The starting design is an antibody Fv that sits across a largely helical face of a protein adenylyltransferase, with the VH loops providing most of the contact.

Target sequence: MNINEIKRKILPILLKYNVKKASIFGSYARGEQKETSDIDILVEFGEGKSLLDLVRLKYELEEVLGKKVDILTYNSIHPLLKERILNEAVNIL

Starting design: VH: QITLKESGPTLVKPTQTLTLTCTFSGFSLSTWHNMYSWIRQPPGKALEWLASIVSISFKAYNPSLKSRLTVTKDTSKNQVVLTMTNMDPVDTATYYCARLTPDYEEYWGQGTLVTVSS VL: DIQMTQSPSSLSTSVGDRVTITCRASQDVYKHLAWYQQKPGKAPKLLIYDATSLQSGVASRFSGSGSGTDFTFTISSLQPEDVATYFCQQDAKKSITFGQGTKLEIK

The predicted pose of the binder on its target:
């Protein structure tokens, strides 16, 4: 599964959750993914989203992709990794 | 059939580190995308949220206690672990673990009283 | 941090009466408000989530309303088993806070 397939499958769900901005990072962004690789997604919500909204979004994305998804928000990126993650990220929303 | 059980010391001395374990039965931590939370309640007082975890990259802490708290998840043991440093008598409380599913089902342990005293 | 203030702190009323408890947030929590019931010696039980949604298996006499900063919890007809302490809880943004509780008793 490539980035374009991922984008096509998840975009309706991202819009349902009022995601303002989304990118793929990690192995899928670098083209180094294996069959067992998690899909790493960076999101920015609009105002009014909770921790539980992230859990629900993660669940719905995994259902449509058939793969484990790891979701980060821009505010939750570890400071030591922030530049690396943002530089490799591939914008999808 | 889903149960949560808190375990750990019931008596802790001031300045010591508290380690509490929540053990799950009826589900595996690796196959469900649930939020696991630690909440405490001092006797006769309001509930206070401590920490929540979904994954290693998806954690949240009470800002007023963040420097003292660590939450981790051990999928091989079906456990969520809370560590709280520098315990003080004001930390005497019943400590609960809770599990919330994406479908809003919520499961709580029965709680464990931790007394912090000289 | 977001403070949650409940009113009243205690309430005594009769079986069959309508009960109203309010919760005020110090900041906008949108719809991210829950209502819990706690009986002595027991863990809290979730009744209402997302301000208005009834948890599965919870009696229809319980309801919630409001958004933003002002929220109301209602028991339409009080039953004997409803004697408990009730808490509101917000989970907006990255924090969770509980109200101080409202103790409900029957006359």

All structures and binding outcomes here come from prediction, and none has been measured. Numbering is sequential along each chain, and residues without a VH or VL label belong to the target.

VH Met35, VH Phe58, VH Ala60 and VH Leu100 cover a hydrophobic patch formed by Leu51, Leu52, Leu54 and Val55. Around it, hydrogen bonds join VH His33 to Glu62, VH Ser57 to Asp70 and VH Tyr104 to Arg56, while CDR-L1 meets the loop from Glu47 to Ser50. Each trial is compared with the parent sequence, the best design up to that point.

In trial 1, VL Y30K is predicted to diminish binding. The tyrosine lies against Glu47 and Gly48 and hydrogen-bonds to Glu47. Lysine could in principle pair with that acid, but the variant cannot be placed reliably, so its contacts are unknown.

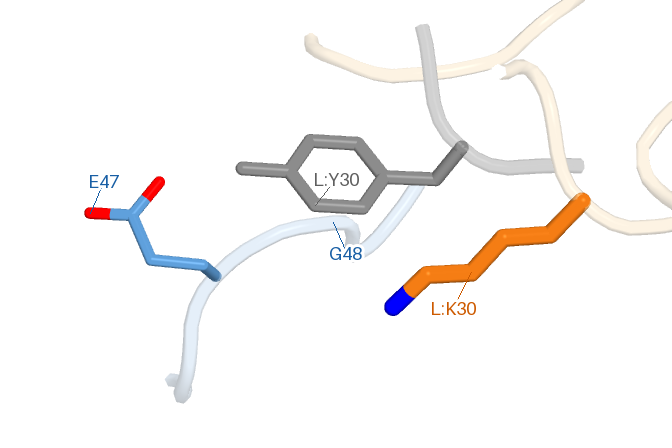
VL Y30K beside Glu47 and Gly48, with the old side chain gray, the new one orange and target residues blue. Here and below, any dashes link polar atoms that lie close in one sampled model; the text counts only contacts that most of the models share.

Trial 2, VL Y30W + H32Y + K93Q, leaves predicted affinity about level. VL Trp30 keeps Gly48 but loses Glu47, whereas VL Tyr32 retains the histidine's hydrogen bond to the Gly48 backbone and adds one to Asp53. VL Gln93, like the lysine, only grazes Lys49. Gains and losses may cancel, and the parent sequence stays.

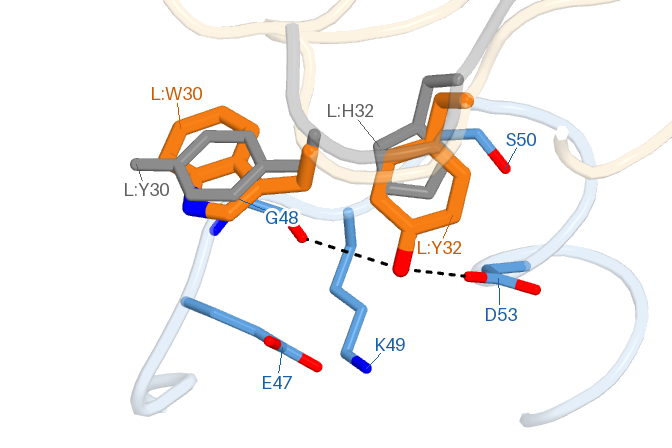
VL Y30W + H32Y with Glu47, Gly48, Lys49, Ser50 and Asp53.

VH S57R, in trial 3, is neither favored nor disfavored by the calculation. The serine hydrogen-bonds to Asp70, but the variant's model is too uncertain to show whether arginine forms a salt bridge instead.

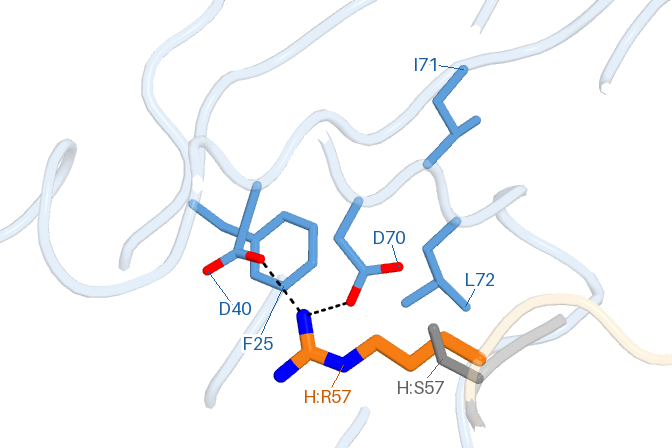
VH S57R near Phe25, Asp40, Asp70 and Leu72.

Trial 4 makes VH H33R + VL H32D, a predicted loss. VH His33 rests on Tyr59 and bonds to Glu62, and VL His32 engages Gly48 and Ser50. With no dependable structure for the variant, the loss cannot be assigned to either replacement.

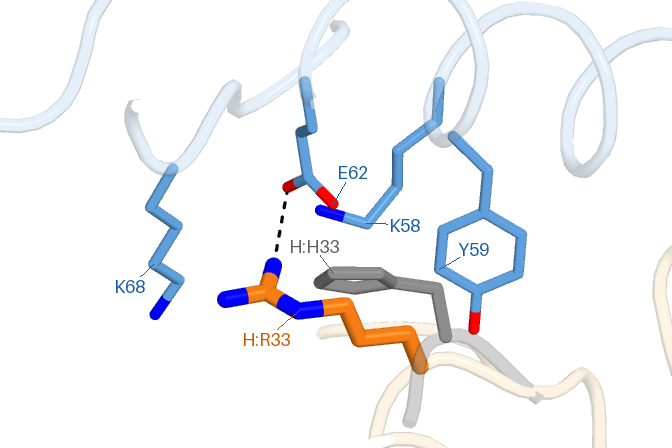
VH H33R near Lys58, Tyr59, Glu62 and Lys68.

With VL H32N in trial 5, predicted binding is essentially unchanged. Asparagine might preserve the histidine's hydrogen bond to the Gly48 backbone, although its position is unresolved.

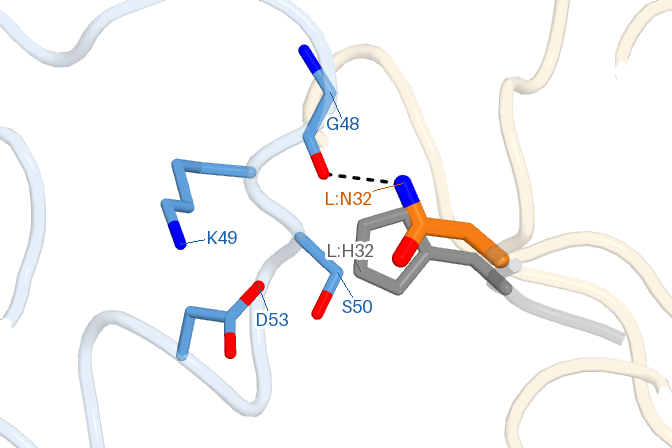
VL H32N beside Gly48, Lys49, Ser50 and Asp53.

In trial 6, VL Y30Q is disfavored by the calculation. No trustworthy model shows what becomes of the contacts with Glu47 and Gly48. Since lysine also fares worse and tryptophan is tolerated in combination, an aromatic ring may matter here.

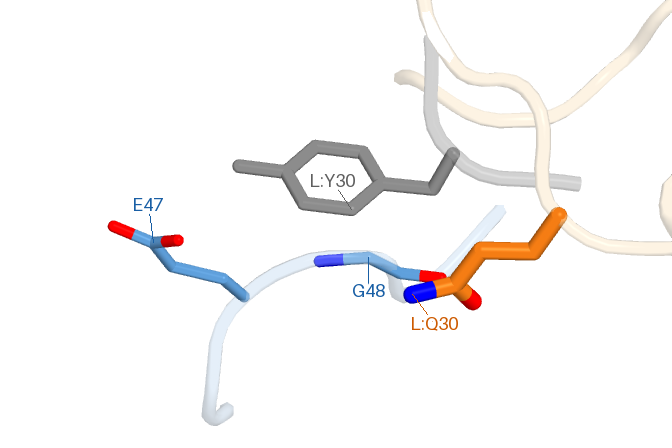
VL Y30Q with Glu47 and Gly48.

Trial 7, VL D50V + K93Q, has no appreciable predicted effect. Both positions give up marginal contacts, with Arg56 and Lys49 respectively. Arg56 gains a salt bridge to VH Asp103 but loses its packing with VH Tyr104, apparently an even trade.

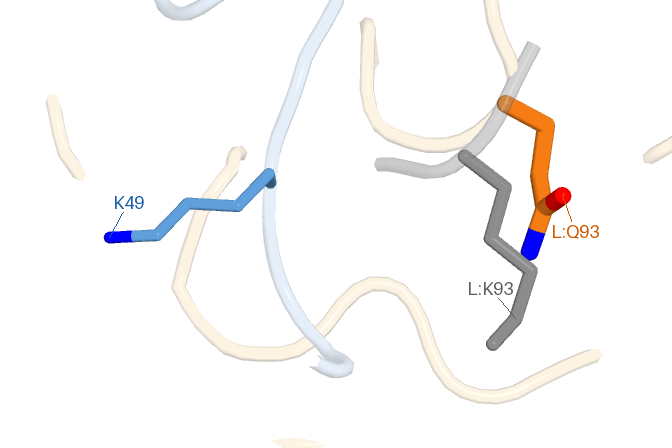
VL K93Q beside Lys49.

In trial 8, VL K94Y is predicted to boost binding and enters the parent sequence. The lysine merely brushes Leu51, Thr73 and Ser76, whereas tyrosine packs against Ser50, Leu51 and Leu54. A ring probably suits this edge of the hydrophobic patch better than a flexible, charged chain.

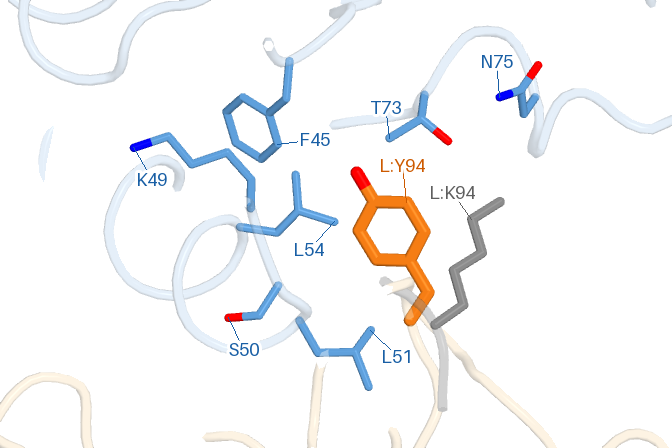
VL K94Y among Phe45, Ser50, Leu51, Leu54 and Thr73.

VL K31D, in trial 9, leaves predicted affinity much the same. Neither side chain holds a lasting contact with the target, which may explain why charge reversal is tolerated. The bond from VH His33 to Glu62 disappears without evident cost.

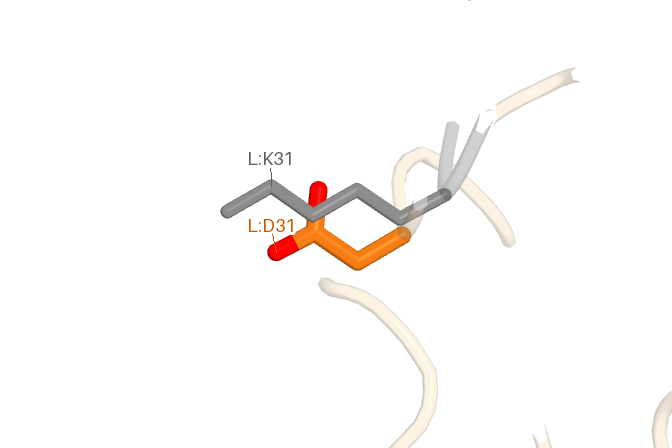
VL K31D, with no target residue near enough to draw.

Trial 10, VH M35V, brings a predicted gain and is carried forward. In the parent sequence the methionine touches Val55, while valine lies against Leu51 and Leu52. Its compact, branched shape may fit the leucines better. Nearby, VH Val54 shifts from Lys58 to Leu54, and the backbone of VH His33 bonds to Tyr59.

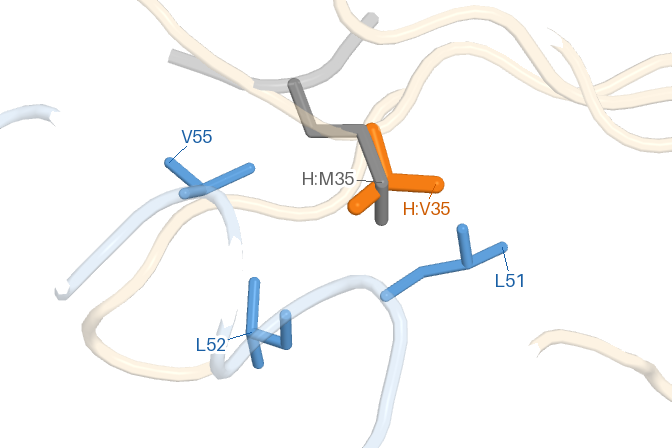
VH M35V with Leu51, Leu52 and Val55.

For VH N34A + I56R in trial 11, predicted affinity is higher, and both replacements are kept. VH position 34 skims Val55 before and after. VH Ile56 has no stable partner, but the arginine forms salt bridges with Asp38, Asp40 and Asp70, and its backbone bonds to Asp70. Neighboring VH Ser55 gains hydrogen bonds to Asp70 and the Ile71 backbone. Matching this acidic cluster is the likeliest explanation, though neither replacement is tested alone.

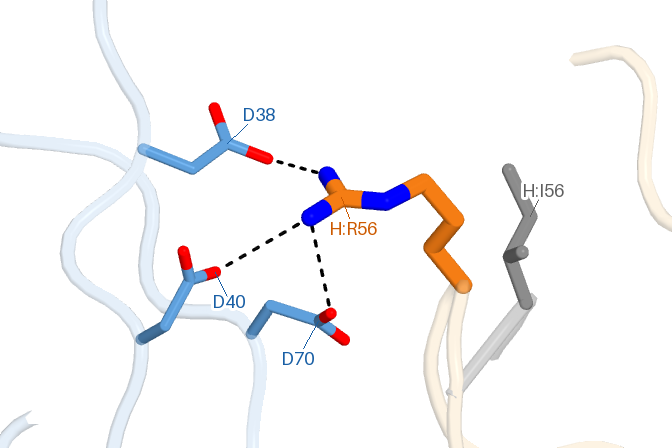
VH I56R with Asp38, Asp40 and Asp70.

In trial 12, VL A92T is neutral in the calculation and is not retained. Either residue scarcely reaches Lys49. VL Asp91 gains a bond to the Leu51 backbone, perhaps offset by VL Tyr94 leaving Ser50 and Leu54.

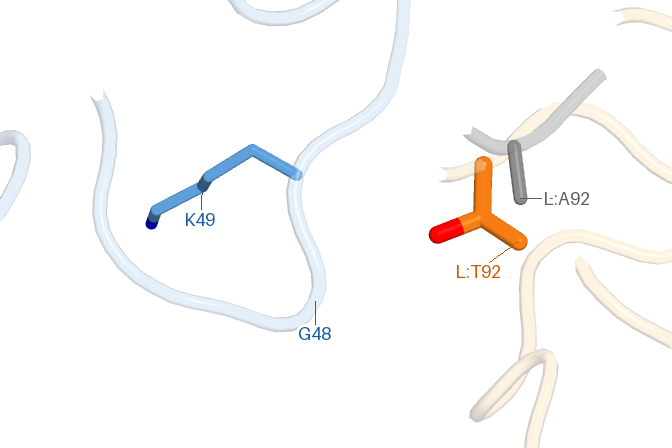
VL A92T near Gly48 and Lys49.

Trial 13 combines VH S55F + VH P102D + VL Y94R, with a large predicted loss. VH Phe55 reaches Leu54 and Val55 but forfeits the serine's bonds to Asp70 and Ile71. VH Asp102 keeps the proline's contacts and VL Arg94 most of the tyrosine's, yet both put charge against hydrophobic residues. Any of the three could contribute.

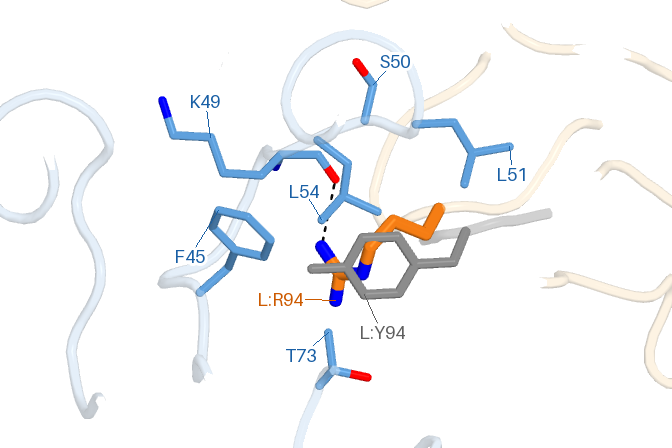
VL Y94R among Phe45, Lys49, Ser50, Leu51, Leu54 and Thr73.

In trial 14, VH S55N + VL A92T + VL K93L is favored by the calculation and becomes the parent sequence. VH Asn55 preserves the serine's hydrogen bonds and adds packing on Asp70 and Ile71. VL Leu93 keeps the backbone bond to Lys49 and settles against Phe45, Ser50, Leu51 and Leu54, while VL Asp91 bonds to the Leu51 backbone. VL Thr92 remains peripheral and is neutral alone, so the gain plausibly comes from closer packing at one or both of the other positions.

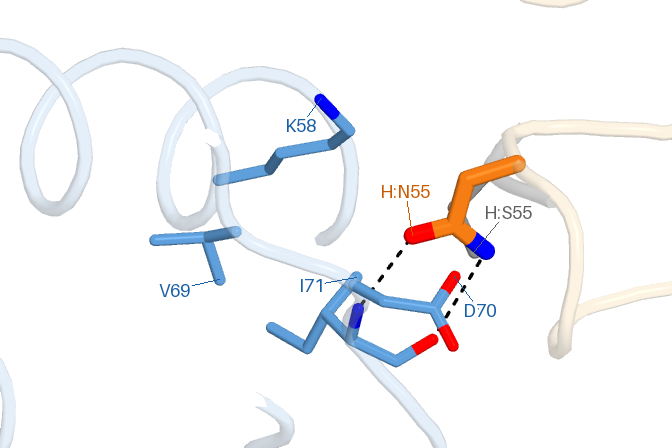
VH S55N with Lys58, Val69, Asp70 and Ile71.

VH W32K, in trial 15, makes little difference to predicted binding and is left out. Neither tryptophan nor lysine engages the target consistently here.

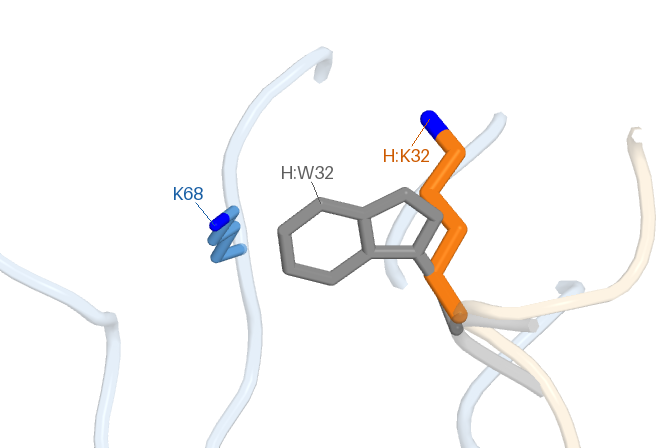
VH W32K near Lys68.

Trial 16, VH S52M + VH Y104A + VL Y94L, is predicted to diminish binding sharply. VH Met52 packs more fully on Leu51 than the serine does, but VH Ala104 loses the hydrogen bond to Arg56, and VL Leu94 loses the tyrosine's bond and packing at Thr73. VH Arg56 also parts from Asp38. These polar losses probably outweigh the added packing, although their shares cannot be separated.

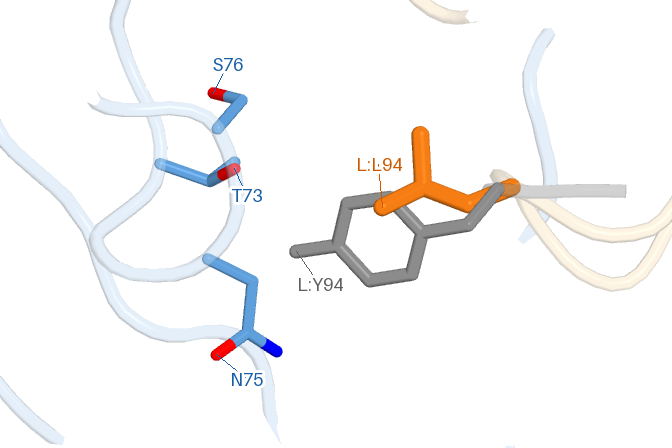
VL Y94L beside Thr73, Asn75 and Ser76.

With VH N55F in trial 17, predicted affinity is far lower. Phenylalanine contacts Leu54, Lys58 and Ile71 but cannot reproduce the amide's bonds to Asp70 and the Ile71 backbone. Adjacent VH Arg56 loses its salt bridge to Asp40 and its backbone bond to Asp70, suggesting that the ring disturbs the surrounding polar network.

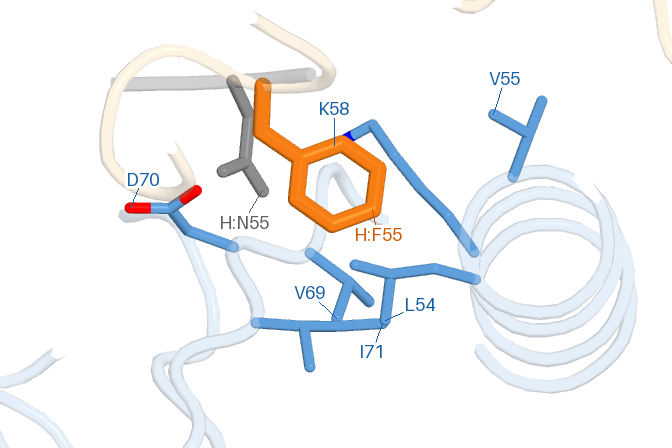
VH N55F with Leu54, Lys58, Asp70 and Ile71.

The best design is that of trial 14, with predicted affinity far above the start and a confidently modelled interface. It carries VH N34A + M35V + S55N + I56R and VL A92T + K93L + K94Y.

Final design: VH: QITLKESGPTLVKPTQTLTLTCTFSGFSLSTWHAVYSWIRQPPGKALEWLASIVNRSFKAYNPSLKSRLTVTKDTSKNQVVLTMTNMDPVDTATYYCARLTPDYEEYWGQGTLVTVSS VL: DIQMTQSPSSLSTSVGDRVTITCRASQDVYKHLAWYQQKPGKAPKLLIYDATSLQSGVASRFSGSGSGTDFTFTISSLQPEDVATYFCQQDTLYSITFGQGTKLEIK

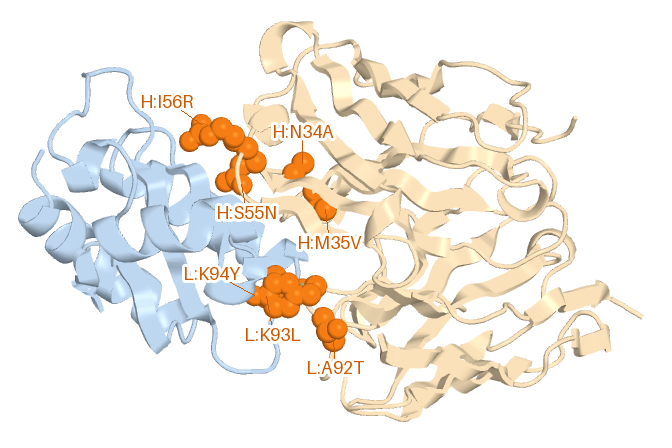
The final complex, with the target pale blue, the binder pale orange and side chains that differ from the start as orange spheres.

Against this target, the predictions favor nonpolar cover over Phe45, Leu51, Leu52, Leu54 and Val55, supplied by VH Val35, VH Val54, VH Phe58, VH Leu100, VH Pro102, VL Leu93 and VL Ile96. At the acidic cluster of Asp38, Asp40 and Asp70, they favor arginine at VH 56 beside a small hydrogen-bonding residue at VH 55. Around the rim, the preferred design has tyrosines at VL 30, VL 94 and VH 104, bonding to Glu47, Thr73 and Arg56 respectively. The replacements most clearly disfavored are phenylalanine at VH 55 and lysine or glutamine at VL 30. Combined replacements suggest, less certainly, avoiding new charge against the hydrophobic patch and the removal of the tyrosines at VL 94 and VH 104.